The target is the actinomycete UPF0225 protein GA0070604_3322, or possibly one domain of it: MARRGAGRGAAEGASGACPCGTGRPYPDCCGPIHRGVSTAATAEALMRSRFSAFAVGDVDHLLRSWHSSTRPATLRLDPGLRWLRLEVLGSDRGGLFDTAGTVRFRAHYREAGRPGTLEEHSRFVREDGHWTYLDAVPDRP

The starting design is a 66-residue helical minibinder: MSEEEVEEEFKKLMEGFKKKKDFTKEAFKNIFKAYMSEVLAMYDGEGAEELFEKYKEEFLEWLKKQ

The two are predicted to dock like this:
Amino acid sequence: MARRGAGRGAAEGASGACPCGTGRPYPDCCGPIHRGVSTAATAEALMRSRFSAFAVGDVDHLLRSWHSSTRPATLRLDPGLRWLRLEVLGSDRGGLFDTAGTVRFRAHYREAGRPGTLEEHSRFVREDGHWTYLDAVPDRP
Amino acid sequence: MSEEEVEEEFKKLMEGFKKKKDFTKEAFKNIFKAYMSEVLAMYDGEGAEELFEKYKEEFLEWLKKQ
């Protein structure tokens, strides 16, 4: 039998905390956004909703929140990656009344039981009144 | 979040809308829904849906005149 952490099996639903790192329960944070009942008001909120979508496997939200010019036709998530938490490191613009912005973040994951991080500087633009993910800011040569 | 804090957030949103000229009416609706839903998710009283409808009615009256 695989070893379980103390209380994990018995308290599996006790956390409920959204993977995006706000500290709120998923049903009160990213859940409504993933179900399409609400939308992210800022670029940072969209970034958090996209991270939690990776963590819970919500491919439809990821595709819906992609800018039309960069959206892949299909998306297959890597089943070997377990996304654990997000650190938002900074942002530029992306507020309620902006039409563009960027977010820098560090995502923590496990792959084959080994810890890792992914850092990205992501661009966001408002398309038809909604924030969308455009692409990553390229590394300099 | 108290009812007073929710009202302050609504007032801030509407002041921002009044200064913005390049959004479509649909964009204003989407931003209102997204932001006020988030604000009211943090409201700790009863009647969040009634408060949302109150602010939505005020917002739509403003929007009609734009």

The site is mostly loops. The target's L96 and F97 offer hydrophobic side chains near the strand residues R126 and H130, and its V37 to A41 stretch lies against the binder's second helix.

All structures and outcomes here are computed, not measured. Each mutant is built on the best design so far, called the reference, and edits always name binder residues.

## Mutant 1: F23→E + K33→R + Y35→W

Loop residue F23 rests on the target's F97 and R126. In helix 2, K33 hydrogen-bonds to the backbone of target V37, and Y35 meets target L96. All told, this variant is predicted to bind far more weakly. It has no reliable pose. Putting a charge beside F97 may be costly, but any of the edits could contribute.

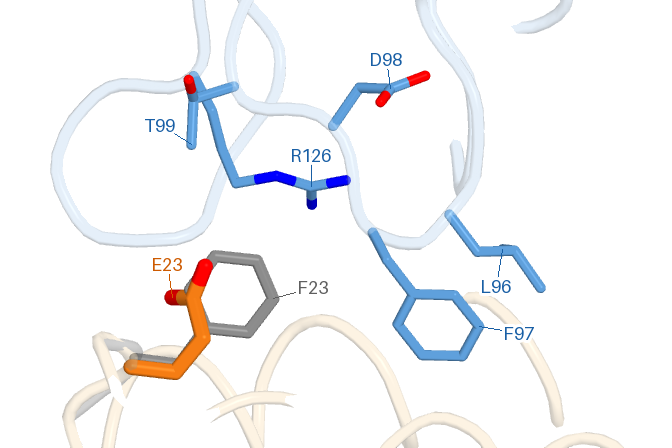
F23→E overlaid on the earlier pose, with the old side chain gray, the new one orange and target residues, including F97 and R126, blue. The close-ups each come from a single predicted structure, whose polar contacts are dashed; only those that persist from model to model count as bonds in the text.

## Mutant 2: F17→I + S37→N + A48→R

F17, in helix 1, lies against target F97, while S37 in helix 2 and A48 in helix 3 have no lasting contacts. With these edits in place, the binder appears in the model to outbind the reference, and replaces it. I17 keeps the F97 contact and N37 brushes target V37 and S38. Binder I31 gains F97 as L13 loses it. Repacking may help, though no single edit can take the credit.

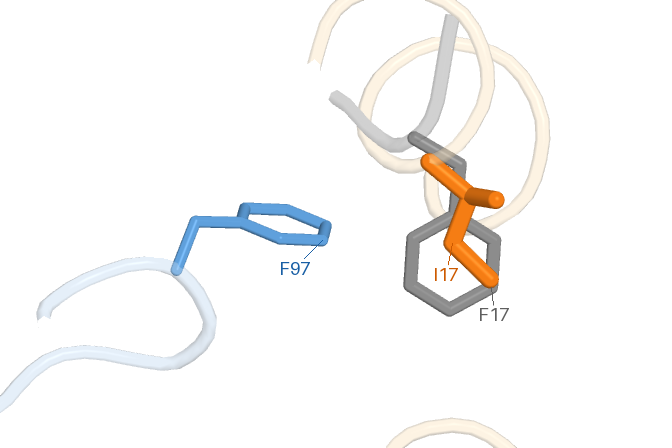
F17→I beside target F97.

## Mutant 3: M42→E

M42, in helix 2, makes no consistent contact. As far as predicted binding goes, M42→E is neutral, and is not kept. E42 only grazes target R24, perhaps too loosely for the opposite charges to matter.

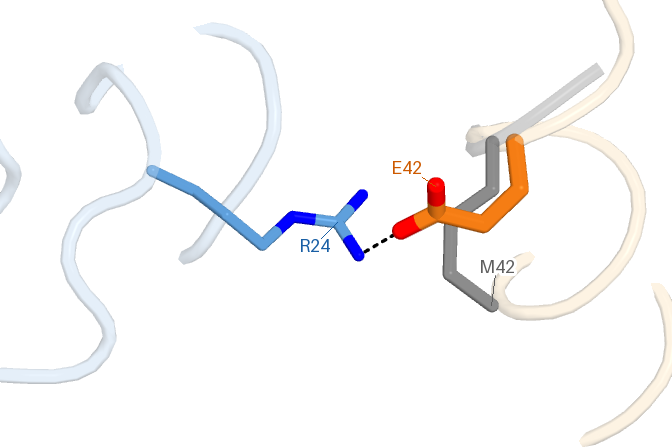
M42→E with target R24.

## Mutant 4: G16→W

G16, in helix 1, just reaches target F97. Given tryptophan here, the variant is expected to fall short of the reference. W16 packs against F97, but the pose shifts and the binder's I17, K20 and F23 all lose that ring. The bulky newcomer seems to displace better packing.

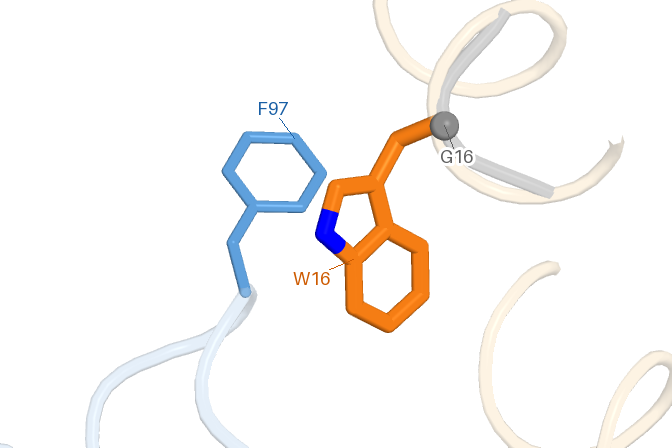
G16→W and target F97, with the old binder overlaid on the new pose.

## Mutant 5: A27→G + K33→L + A34→T

Along helix 2, A27 skims target G129, K33 skims target G36 to S38, and A34 sits on target T39 and A41. All told, the modelled variant binds far more weakly. No dependable pose emerges. Glycine may loosen the helix, or branched threonine may crowd the target, but the effects cannot be separated.

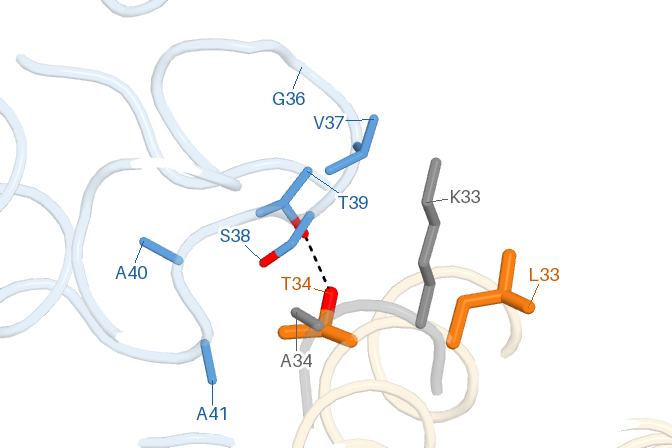
A34→T + K33→L along target G36 to A41.

## Mutant 6: I31→M

I31, in helix 2, nestles among the target's L96, F97 and R126. With methionine in place, the binder is predicted to underperform the reference. Its placement is uncertain. Methionine is also hydrophobic, so isoleucine's shorter, branched shape probably matters.

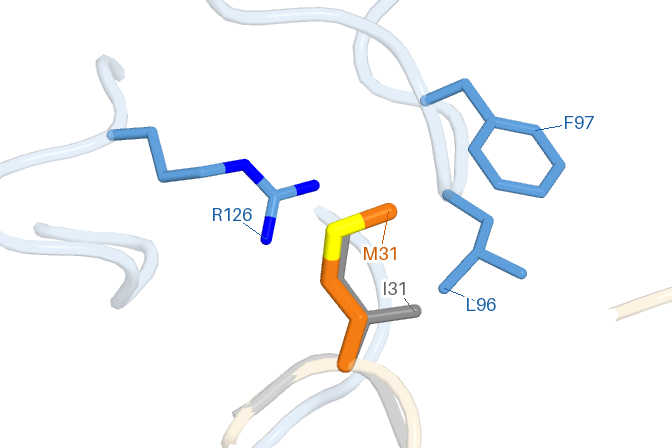
I31→M with target L96, F97 and R126.

## Mutant 7: F23→Y

F23 contacts the target's F97, T99 and R126. For computed binding, F23→Y is severely detrimental. The model cannot place the binder with confidence. Tyrosine adds only a hydroxyl, which suggests that the ring's tip lacks either room or a hydrogen-bond partner.

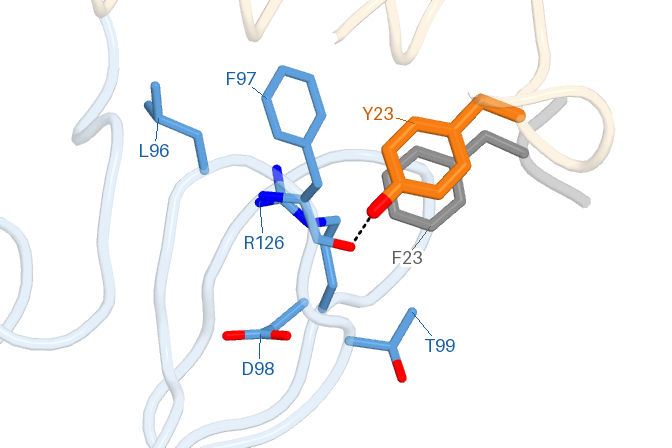
F23→Y beside target F97, T99 and R126.

## Mutant 8: A27→E + A41→G

These helix 2 alanines make only glancing contact, A27 with target G129 and binder A41 with target R24. Given both edits, the variant is expected to surpass the reference, and is carried forward. E27 still skims G129, while G41 lightly touches target R24 and D28. Binder M42 now packs against R24 and Y35 against target A41, although N30 loses G129. Removing a methyl group may let the helix settle closer, but neither edit is tested alone.

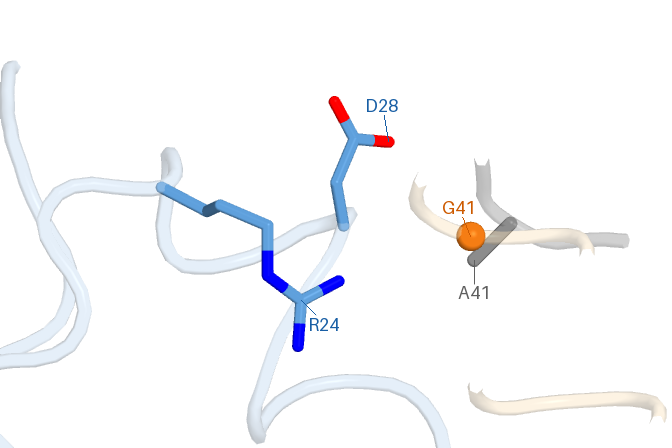
Binder A41→G near target R24 and D28.

## Mutant 9: L13→F + I31→L + E38→K

L13, in helix 1, brushes target L96 and F97. I31 presses on target F97 and R126, and E38, further along helix 2, grazes target R24, A41 and A45. All told, predicted binding is far weaker. Without a trustworthy pose, the cause is open: the hydrophobic replacements may fit poorly around F97, or lysine may repel R24.

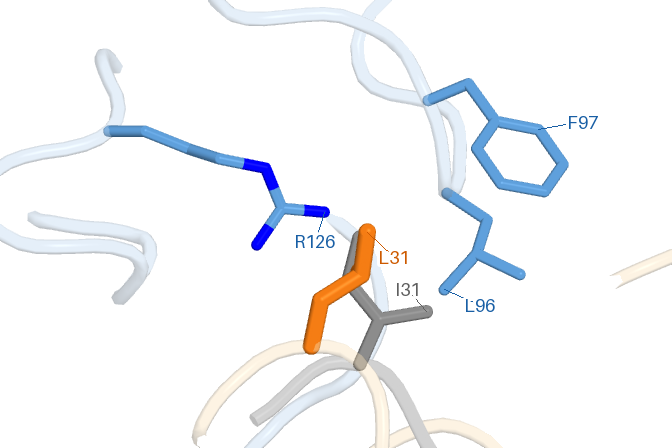
I31→L with target L96, F97 and R126.

## Mutant 10: K33→I + A34→Y + M42→A

K33 just reaches target V37, A34 sits on target A41, and M42 leans on target R24. With these edits in place, the modelled binder underperforms the reference. Y34 spreads across the target's I33, A40, A41 and A45, and E38 forms a salt bridge with R24. However, binder positions 33 and 42 lose contact, N30 leaves target H130, and Y35 leaves target A41. The losses apparently outweigh the gains.

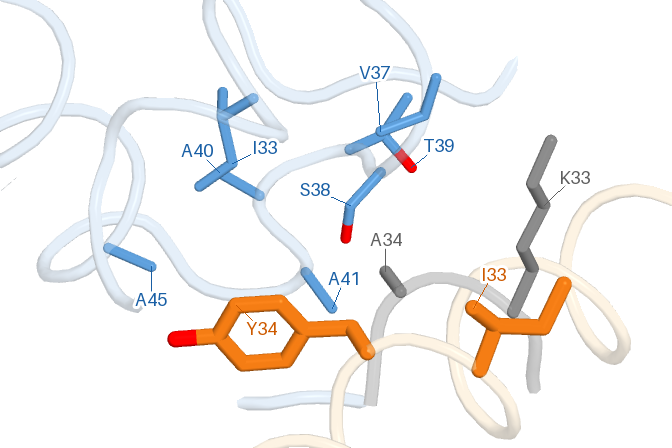
A34→Y + K33→I near target I33, V37, A40, A41 and A45.

## Mutant 11: F23→W + M42→W

F23 lies against target F97, T99 and R126, and M42 against target R24. As far as predicted binding goes, the pair is highly detrimental. W42 reaches target T22 as well as R24, but W23 keeps only F97, which binder I31 loses. The larger ring at 23 may disrupt this cluster.

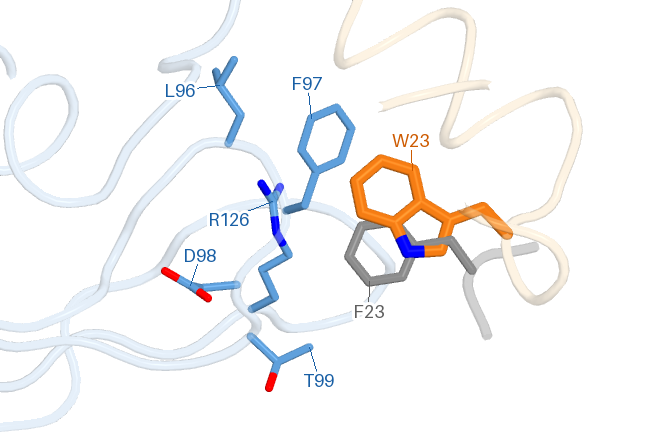
F23→W beside target F97, T99 and R126.

## Mutant 12: A34→I

A34 rests against target A41. Given isoleucine here, the variant is expected to fall far short of the reference. No convincing pose is found, plausibly because a branched side chain cannot fit where the helix runs so close to the target.

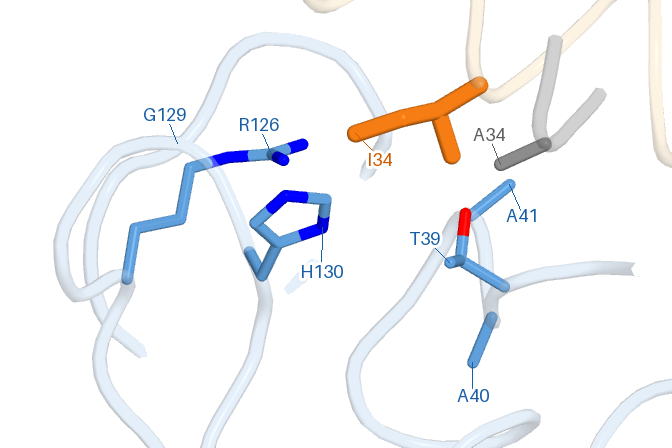
A34→I with target T39, A40, A41 and H130.

## Mutant 13: K20→Q

Loop residue K20 packs against target F97 and hydrogen-bonds to its backbone. All told, the K20→Q variant is predicted to bind more strongly, and becomes the reference. Q20 keeps the packing without the hydrogen bond, and F23 loses target T99. These contacts do not explain the gain.

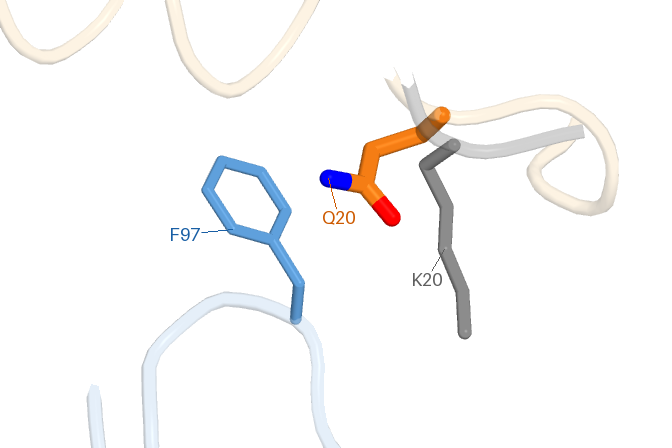
K20→Q beside target F97.

## Mutant 14: Y43→D + R48→Y

Loop residue Y43 grazes target R24. R48 now forms a salt bridge with target D28, despite lying near the like-charged R24. With both edits in place, the binder appears in the model to underperform the reference by a wide margin. Its pose is unresolved. Removing the bridge while adding a negative charge near D28 is a plausible cause.

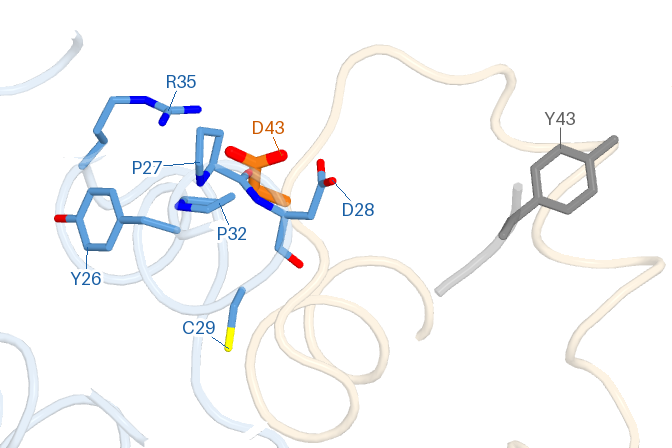
Y43→D overlaid on the earlier pose, near target Y26, P27 and D28.

## Mutant 15: A34→Y

A34, which contacts target A41, now becomes tyrosine with no accompanying edits. For computed binding, this is severely detrimental. Y34 reaches target A40, A41 and A45, but the pose shifts. Binder Y35 loses target A41, N37 loses target S38, and G41 loses a backbone hydrogen bond to target R24. The ring seems to wedge the helix away.

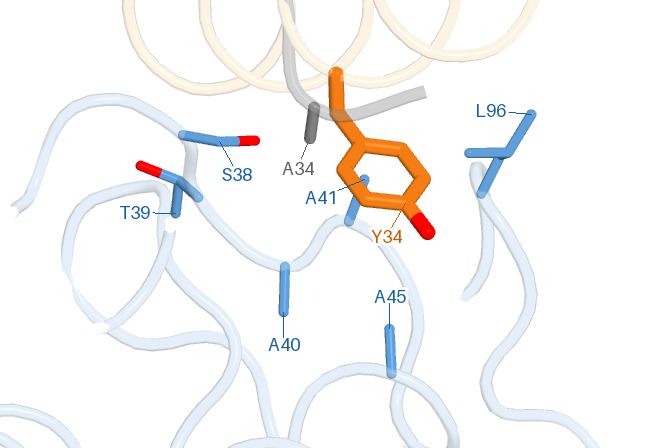
A34→Y beside target A40, A41 and A45.

## Mutant 16: F10→Y

F10, in helix 1, has no lasting target contact. Given F10→Y, the variant is expected to roughly equal the reference, which stays. Y10 is also off the interface, probably why it is tolerated, although G41's hydrogen bond to target R24 disappears.

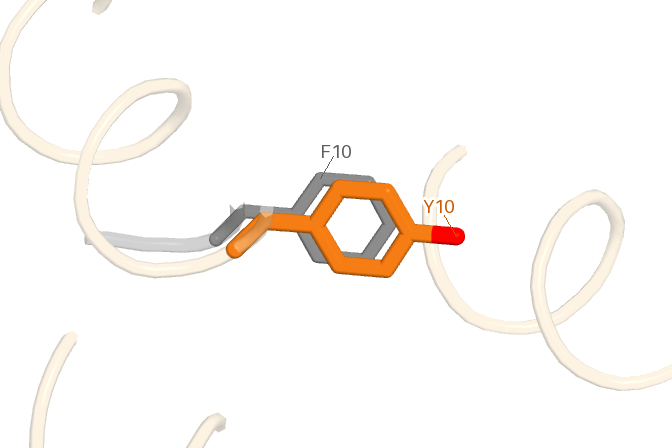
F10→Y, with no target residue close enough to draw.

## Mutant 17: N30→I

N30, in helix 2, lies against target H130. All told, the modelled variant binds more strongly, and takes over as the reference. I30 covers target G129 as well as H130. A nonpolar side chain likely suits the glycine backbone and histidine ring, and costs less to strip of water than an amide.

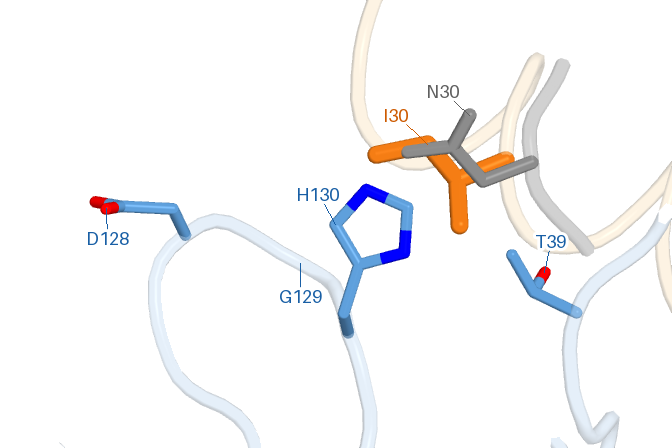
N30→I beside target G129 and H130.

## Mutant 18: E38→Q

E38 lightly touches target R24, A41 and A45. With glutamine in place, the binder is predicted to match the reference, and the edit is not kept. Q38 makes the same faint contacts, so the negative charge seems to add little.

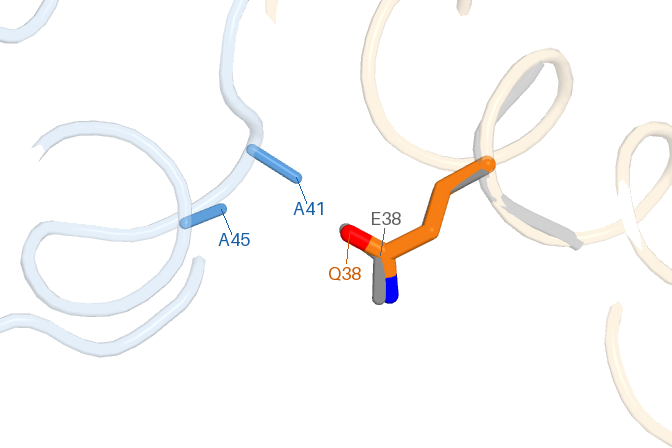
E38→Q near target A41 and A45.

## Mutant 19: I31→V + Y35→W

I31 packs against target F97 and R126, and Y35 against target A41 and L96. As far as predicted binding goes, the pair is highly detrimental. V31 trades its partners for L96, and W35 only skims A41. Q20 swaps packing on F97 for a hydrogen bond to its backbone, and R48 loses its bridge to target D28. Shrinking one side chain while enlarging its neighbor probably upsets how the helix sits.

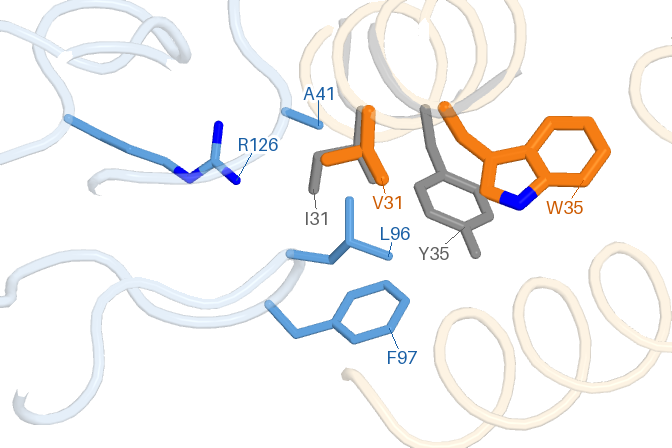
I31→V + Y35→W with target A41, L96, F97 and R126.

## What this target wants

The best design is mutant 17: MSEEEVEEEFKKLMEGIKKQKDFTKEEFKIIFKAYMNEVLGMYDGEGREELFEKYKEEFLEWLKKQ

It carries F17→I + K20→Q + A27→E + N30→I + S37→N + A41→G + A48→R. Its interface is confidently modelled, and its predicted binding is far better than the starting design's.

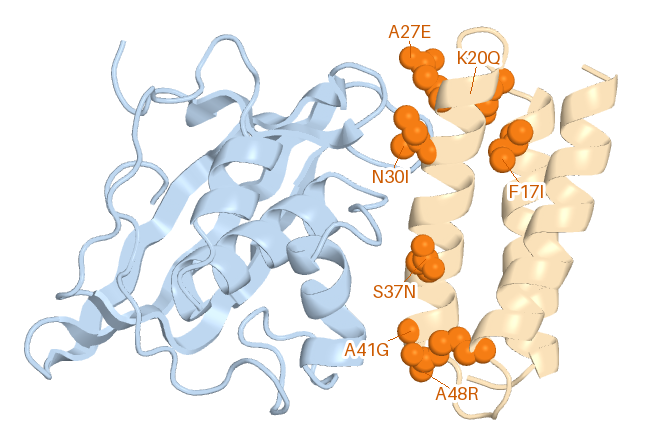
The final complex, with the target pale blue, the binder pale orange and side chains that differ from the start as orange spheres.

The predictions favor a snug, largely hydrophobic cluster around target F97, built from binder I17, Q20, F23 and I31, with I31 also reaching target R126. Shape seems crucial here. Phenylalanine at 23 and isoleucine at 31 outperform every variant that replaces them, though only F23→Y and I31→M are tested alone.

Along helix 2, they favor nonpolar isoleucine at 30 against target G129 and H130, small alanine at 34 against target A41, and tyrosine at 35 spanning target A41 and L96. Further along the binder, N37 meets target S38, M42 meets target R24, and positively charged R48 pairs with target D28. The individual worth of these outer contacts is less certain, and positions 10, 38 and 42 each tolerate a substitution.

Above all, the predictions favor avoiding extra bulk at binder positions 16, 23 and 34, where a large side chain can make contacts of its own while costing its neighbors theirs.